# Mutations in a nanobody modeled against a Listeria protein

The target was a primase-like DNA-binding domain-containing protein from Listeria.

Target sequence: GLGMPKAVEKASSEYKSEMDVITAFIEDCCDVGEKQEVDVKVLYETYREWAKDNGQYLMSNTKFGKELGLKFEKKKTNSRRKYIGVALNKEYFKINMNF

Starting nanobody, numbered sequentially along the chain: QVQLVESGGGSVQAGGSLRLSCAASGNVLSLVVMGWFRQGPGKEREGVASILFENGYTYYTDSVKGRFTISQDNAKNTIYLQMNSLKPEDTAMYFCAGYTLSTFLRGRRNDADYWGRGTQVTVSS

Here is the predicted structure of the unmutated complex.
């Protein structure tokens, strides 16, 4: 037939929705740049809170890590795993810590 | 689990400077943000400054902007508060505060997970 099977169309649409959520999260909460870095746990937990607050799709730690790892290299430093090229933006810190 | 110990308090004349230190020990890897609070005579405890360990982002309450600087030495698990141009209204007990990731992300800025015992700063006119 001319179209994709419905199961394939659903799976493809769900994948695109998940990638859209990651893009939106990065745009809202992160700065991207050569010298930026962020702890893997910090970024995932920030994503989780952001997704809950914005009614967005909430993916597992494993899936988020896999998708983020496609965009940003992971390195281990001093018993911490970090993404390279991305960090929390300053406005996000200020929102959570303004007195 | 985490112990916070302040030092560097004392008495100083208005216009003077002091540098406070807060050393963290124990399960220090659980901390993502540290900060300083103060409580003056007859006042509620108020936030002064905070710092995100990961990238050094800082926030200051309006009354201390331009006069106080928070900084960190991650090799020593220590934060500092450099207080310049001190005023009598800065007189207070200063407390070090530590935040876990969950507390920071939930915006519980006045309810830190860990507190030091405080160090007294007295500014005379």
């Amino acid at each position: 037939g001319l179209g994709m099977p419905k199961a394939v169309e659903k799976a493809s649409s769900e994948y695109k929705s998940e990638m859209d959520v990651i893009t939106a999260f990065i745009e809202d909460c992160c700065d991207v740049g050569e010298k930026q870095e962020v702890d893997v746990k910090v970024l995932y937990e920030t994503y989780r809170e952001w997704a809950k607050d914005n009614g967005q799709y909430l993916m597992s730690n494993t899936k988020f890590g896999k998708e983020l790892g496609l965009k940003f290299e992971k390195k281990k430093t001093n018993s911490r795993r970090k993404y390279i090229g991305v960090a929390l933006n300053k406005e996000y810190f200020k929102i959570n810590m303004n007195f | 689990q985490v112990q916070l110990v302040e030092s560097g308090g004392g008495s100083v004349q208005a216009g003077g400077s002091l540098r406070l230190s807060c050393a963290a020990s124990g399960n220090v890897l659980s901390l993502v943000v540290m900060g300083w609070f103060r409580q003056g005579p007859g006042k509620e405890r108020e936030g002064v400054a905070s710092i995100l360990f990961e990238n050094g982002y800082t926030y200051y309450t309006d009354s201390v902007k331009g006069r106080f600087t928070i900084s960190q030495d991650n090799a020593k698990n220590t934060i500092y508060l450099q207080m310049n141009s001190l005023k009598p209204e800065d007189t207070a007990m200063y407390f070090c505060a530590g935040y876990t990731l969950s507390t920071f992300l939930r915006g519980r800025r006045n309810d830190a997970d860990y507190w030091g015992r405080g160090t007294q700063v007295t500014v005379s006119s």

All structures and outcomes here were computed, so each verdict rests on a prediction and not on an experiment.

1. The first candidate carried Y57H in CDR2, and its predicted affinity was severely compromised relative to the starting design. Tyr57 had hydrogen-bonded to the backbone of target Leu88 and packed against Asn89, Lys90 and Phe93. With histidine, no reliable complex emerged. The smaller ring may have covered this patch less well in the starting loop, and tyrosine was retained.

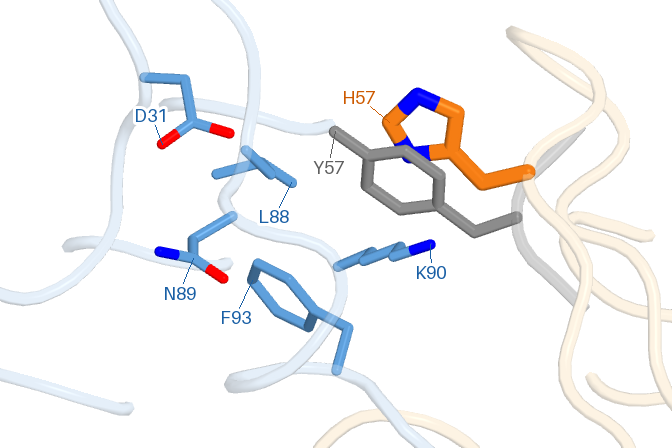
Y57H is shown near target Leu88, Asn89, Lys90 and Phe93, with the old side chain gray, the new one orange and target residues blue. Throughout, dashed lines are the polar contacts of just the one model drawn; the discussion ignores those that don't recur across predictions.

2. I51F, also in CDR2, moved predicted binding downward. Both isoleucine and phenylalanine only grazed target Phe93. Elsewhere, binder Glu54 gained packing against target Asp39 and binder Asn55 a hydrogen bond to the target's Leu88 backbone, but binder Val33 and Arg109 lost touch with target Phe93 and Phe99, respectively. The bulkier residue perhaps disturbed its neighbors, and it was not kept.

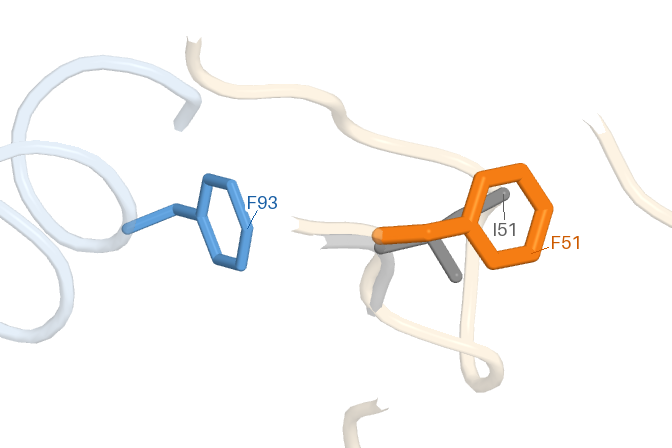
I51F is shown with target Phe93.

3. In predicted binding, the S50T/Y57R/L105V variant was greatly impaired. Binder Ser50 had rested against target Phe99, Tyr57 against the target's Leu88–Lys90 stretch and Phe93, and CDR3 Leu105 against the target's helical Glu45, Thr46, Glu49 and Tyr92. The candidate could not be placed reliably and was dropped. With separate parts of the interface altered together, no single mutation could be blamed.

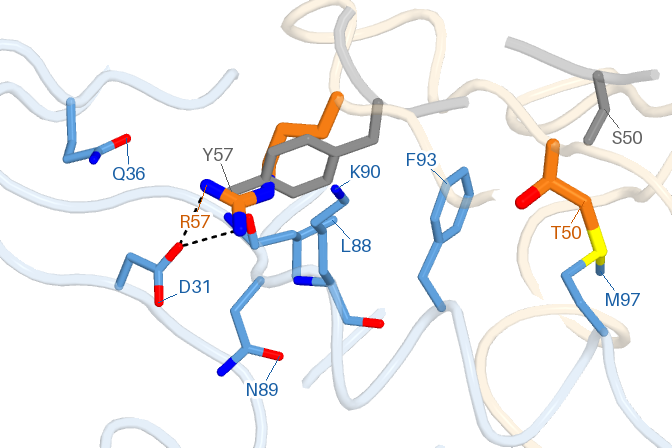
Y57R and S50T are shown near target Leu88, Lys90, Phe93 and Met97.

4. When E54H/N55I/Y99E was modeled, the complex was strongly destabilized, and the candidate was discarded. In CDR2, Glu54 had packed against target Val38 and hydrogen-bonded to the Asp39 backbone, while Asn55 had brushed Ala87 and Leu88. CDR3 Tyr99 had lain against target Met97. Losing that hydrogen bond or putting a charge beside methionine could each have been costly, but no dependable structure was available to tell.

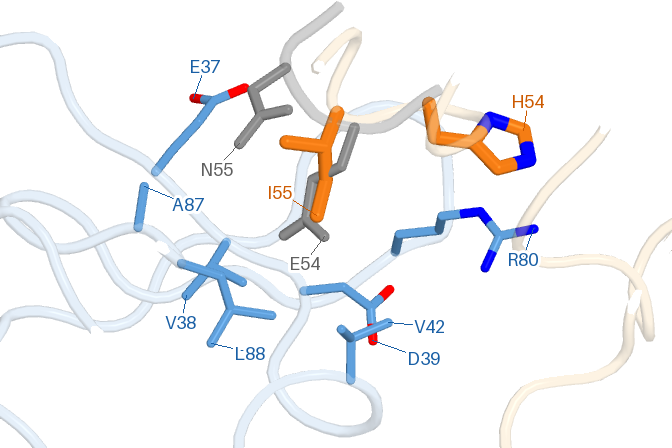
E54H and N55I are shown near target Val38, Asp39, Ala87 and Leu88.

5. With L29V in CDR1, predicted affinity was essentially unaltered. Leu29 had made only glancing contact with target Arg80, and the shorter valine made no consistent contact at all. The leucine had apparently contributed little at this edge of the interface, and the starting sequence remained the working design.

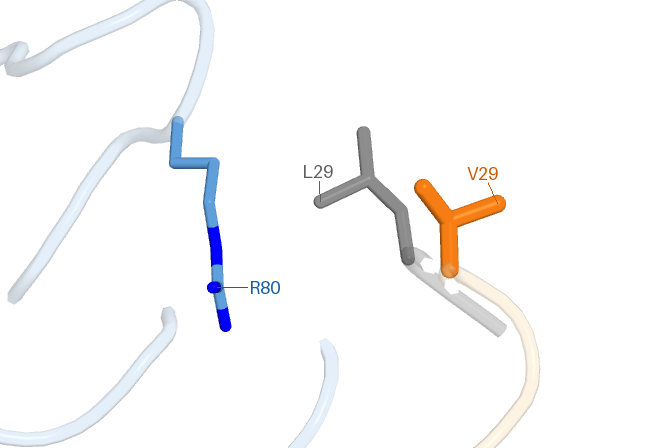
L29V is shown with target Arg80.

6. For L52V in CDR2, predicted binding fell. Valine still packed against target Phe93, but the nanobody shifted. Its framework residues Phe37 and Gly47 gained contacts with target Ile95 and Met97, respectively, and its Ser50 moved from target Phe99 to Ile95. Binder Val33 lost target Met97, and binder Tyr57 lost its hydrogen bond to target Leu88. Leucine, whose extra reach probably helped seat the loop, was retained.

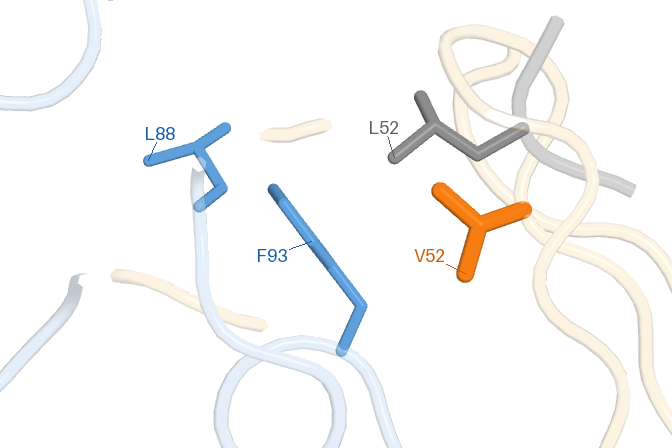
L52V is shown with target Leu88 and Phe93.

7. The V33A/L52F/S102G variant was predicted to bind far more poorly. CDR1 Val33 had packed against target Phe93 and Met97, and Leu52 against the same Phe93, whereas CDR3 Ser102 had no steady partner. No credible complex formed. Shrinking one neighbor of Phe93 while enlarging another may have spoiled the fit, although the mutations were not separated. None was kept.

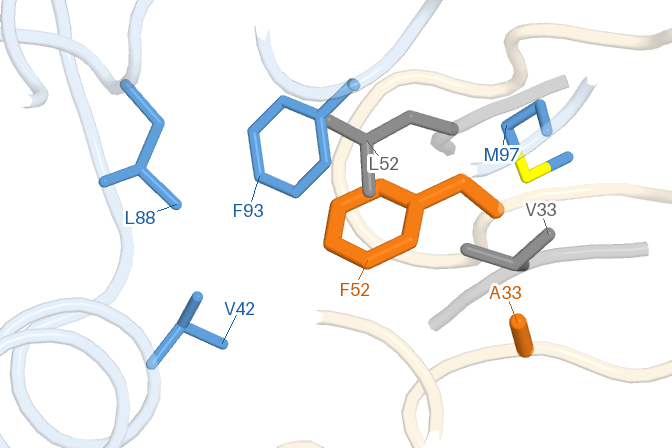
L52F and V33A are shown near target Leu88, Phe93 and Met97.

8. Modeling E54L left the complex markedly destabilized, with no trustworthy binding mode. Leucine could in principle have packed against target Val38, as Glu54 did, but its side chain could not hydrogen-bond to the Asp39 backbone. The result suggested that this target strand called for a polar partner, and glutamate stayed.

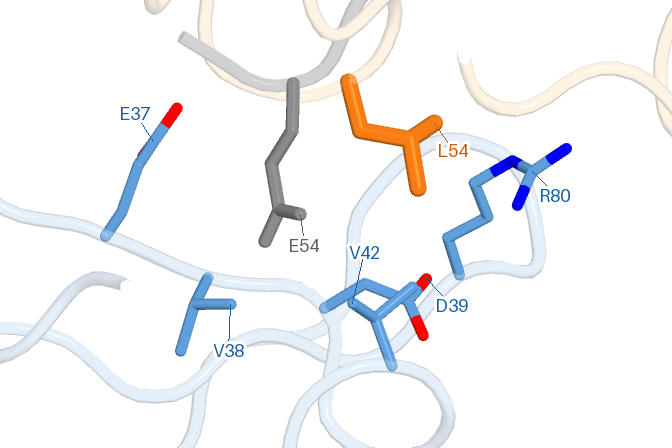
E54L is shown near target Glu37, Val38, Asp39 and Arg80.

9. E54F sharply compromised predicted affinity. The aromatic ring offered more surface for target Val38 but no hydrogen-bond acceptor for the Asp39 backbone, and the nanobody again found no settled position. Together with the leucine and the histidine-containing candidate, this pointed to a preference for the carboxylate of Glu54, which was retained.

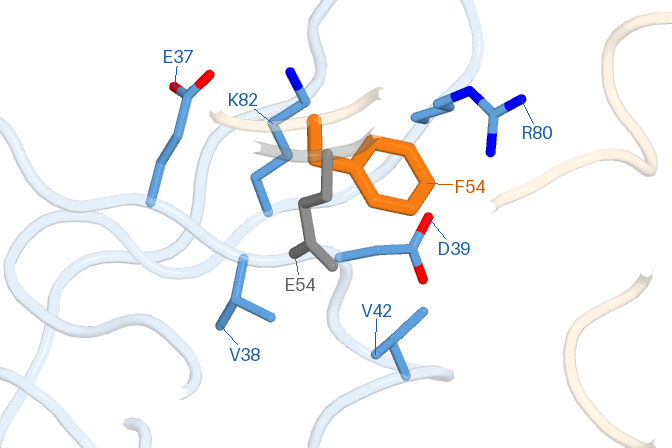
E54F is shown near target Val38, Asp39, Arg80 and Lys82.

10. L29R shifted predicted binding upward. Where Leu29 had brushed target Arg80, arginine brushed the adjacent Ser79, and these faint contacts did not explain the gain. A long polar side chain may simply have suited this edge better than leucine or valine. The candidate became the working design.

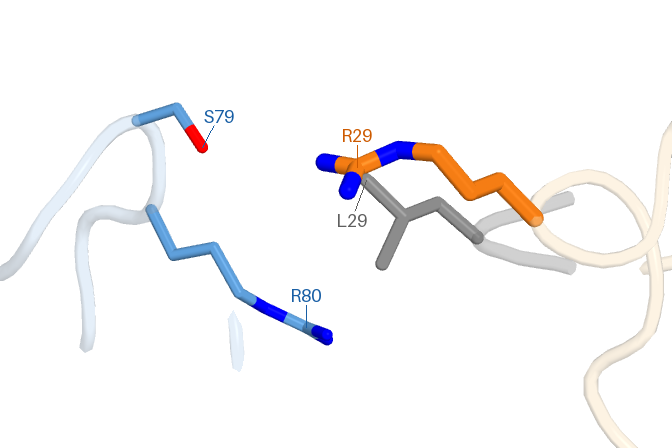
L29R is shown with target Ser79 and Arg80.

11. Y57H was next placed on the Arg29 background, where predicted binding was heavily impaired. Tyr57 had still supplied the hydrogen bond to target Leu88 and the packing against Asn89, Lys90 and Phe93, and histidine again gave no reliable complex. The change in CDR1 had not made room for this CDR2 mutation, and the working design kept tyrosine.

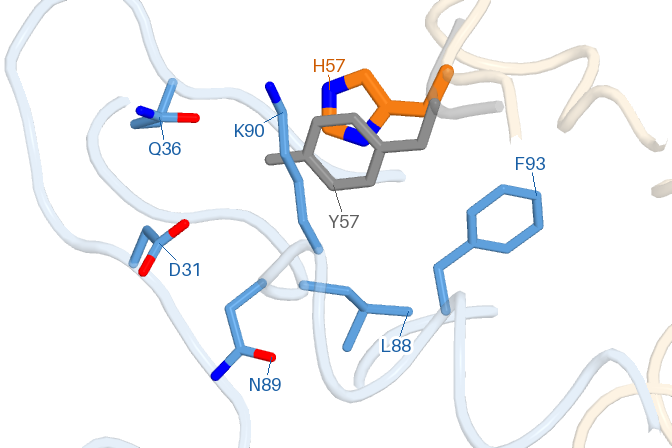
Y57H is shown near target Leu88, Asn89, Lys90 and Phe93.

12. When R109P was modeled in CDR3, the complex was stabilized. Arg109 had hydrogen-bonded to the backbone of target Ile95 and Asn98 and packed against Met97, Asn98 and Phe99. Proline kept only the packing on Met97 and Phe99, and binder Ser50 also lost its contact with target Phe99. A stiffer loop or a better nonpolar match may have outweighed these losses. R109P joined L29R in the working design.

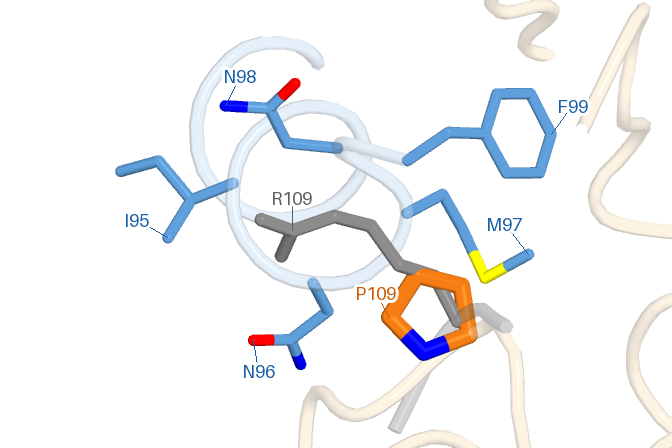
R109P is shown beside the target segment from Ile95 to Phe99.

13. With L101F in CDR3, predicted affinity was badly compromised. Leu101 had fitted against Lys41, Val42 and Glu45 on a target helix, whereas the phenylalanine candidate could not be positioned with confidence. The rigid ring was plausibly too large for a surface that accommodated leucine, and the mutation was rejected.

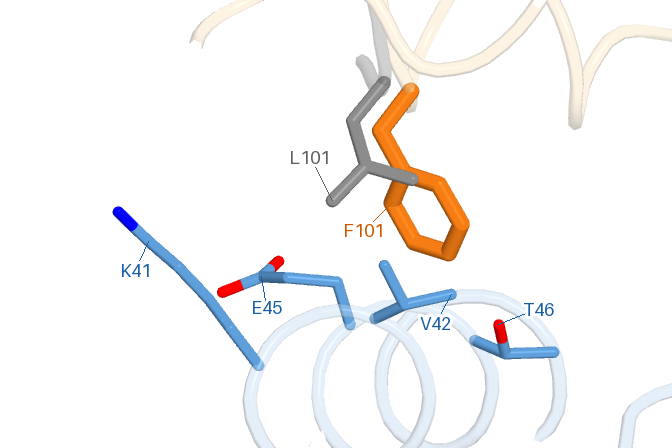
L101F is shown near target Lys41, Val42, Glu45 and Thr46.

14. N55G in CDR2 sent predicted binding steeply downward. Asn55 had only skimmed target Glu37, Ala87 and Leu88, so lost contacts hardly accounted for the absence of a reliable complex. Glycine may have altered the loop's preferred shape in this sequence context. The working design was unchanged.

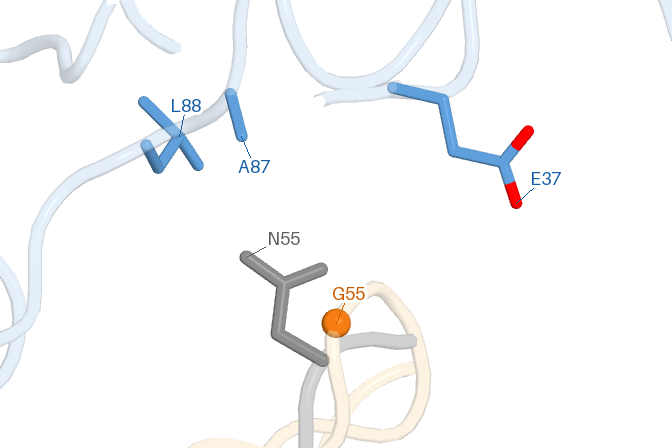
N55G is shown near target Glu37, Ala87 and Leu88.

15. The N55G/Y57H/S102E variant showed improved predicted binding and became the working design. His57 preserved tyrosine's packing and its hydrogen bond to target Leu88, and added one to the Lys90 backbone. Binder Glu54 gained a salt bridge with target Lys82, though it also approached the like-charged Glu37. Neither Gly55 nor Glu102 touched the target steadily. Since N55G and Y57H had each fared badly without the other mutations, the benefit appeared to depend on the combination. Glycine may have let the loop settle around histidine, but S102E was never isolated and could also have mattered.

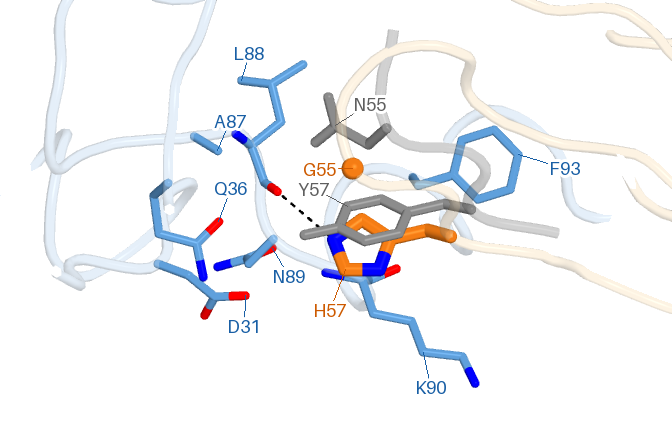
Y57H and N55G are shown near target Ala87, Leu88, Lys90 and Phe93.

16. Modeling L105Y in CDR3 greatly destabilized the complex. Leu105 had nestled among target Glu45, Thr46, Glu49 and Tyr92, and tyrosine yielded no dependable arrangement, so it was not adopted. The valine tried earlier had also fared badly, though alongside other mutations. This helical site seemed matched to the size and shape of leucine.

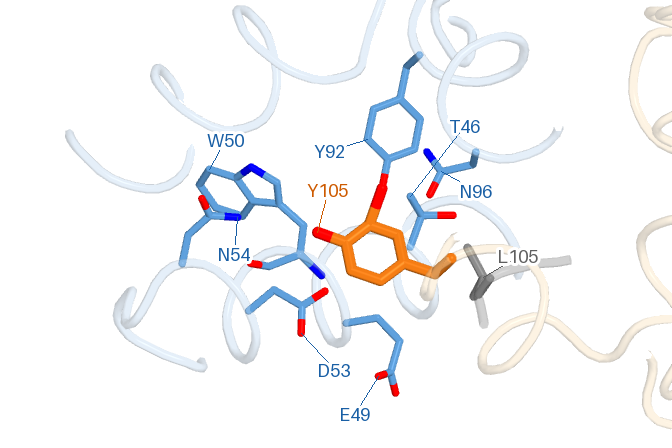
L105Y is shown near target Thr46, Glu49, Trp50 and Tyr92.

The best design overall was candidate 15, which carried L29R/N55G/Y57H/S102E/R109P. It gave a confidently modeled interface and was predicted to bind far better than the starting nanobody.

Final sequence: QVQLVESGGGSVQAGGSLRLSCAASGNVRSLVVMGWFRQGPGKEREGVASILFEGGHTYYTDSVKGRFTISQDNAKNTIYLQMNSLKPEDTAMYFCAGYTLETFLRGRPNDADYWGRGTQVTVSS

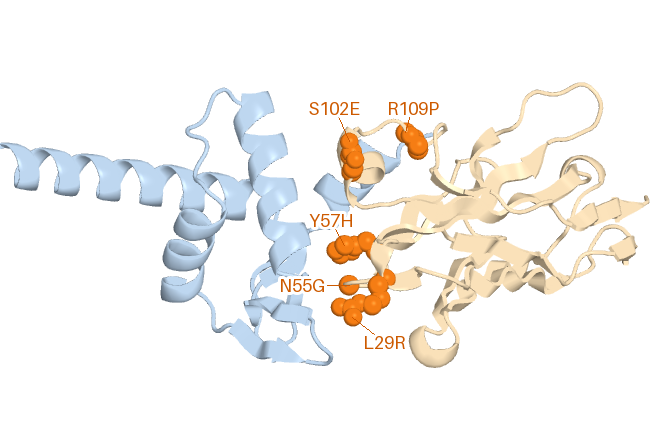
The final complex is shown with the target pale blue, the binder pale orange and the mutated side chains as orange spheres.

The predictions favored a binder that enclosed target Phe93, Met97 and Phe99 in largely nonpolar side chains. Binder Val33, Leu52, His57, Tyr59 and Phe104 surrounded Phe93, while Tyr99 and Pro109 helped cover Met97, and Phe37 and Pro109 met Phe99. Against the target's helical surface from Lys41 to Glu49, leucine was preferred at binder positions 101 and 105.

Polar contacts flanked this core. The models favored glutamate at binder position 54, facing the target's Asp39 backbone and Lys82, and a hydrogen-bonding ring at 57, facing its Leu88 backbone. Tyrosine served there, and histidine did so only in company with Gly55 and Glu102. Arginine was preferred at binder position 29, which in the final model packed against target Arg80 and made a backbone hydrogen bond to it despite their like charges.

The predictions argued against aromatic replacements at binder positions 51, 101 and 105, a shorter side chain at 52, hydrophobic residues at 54, and either N55G or Y57H on its own.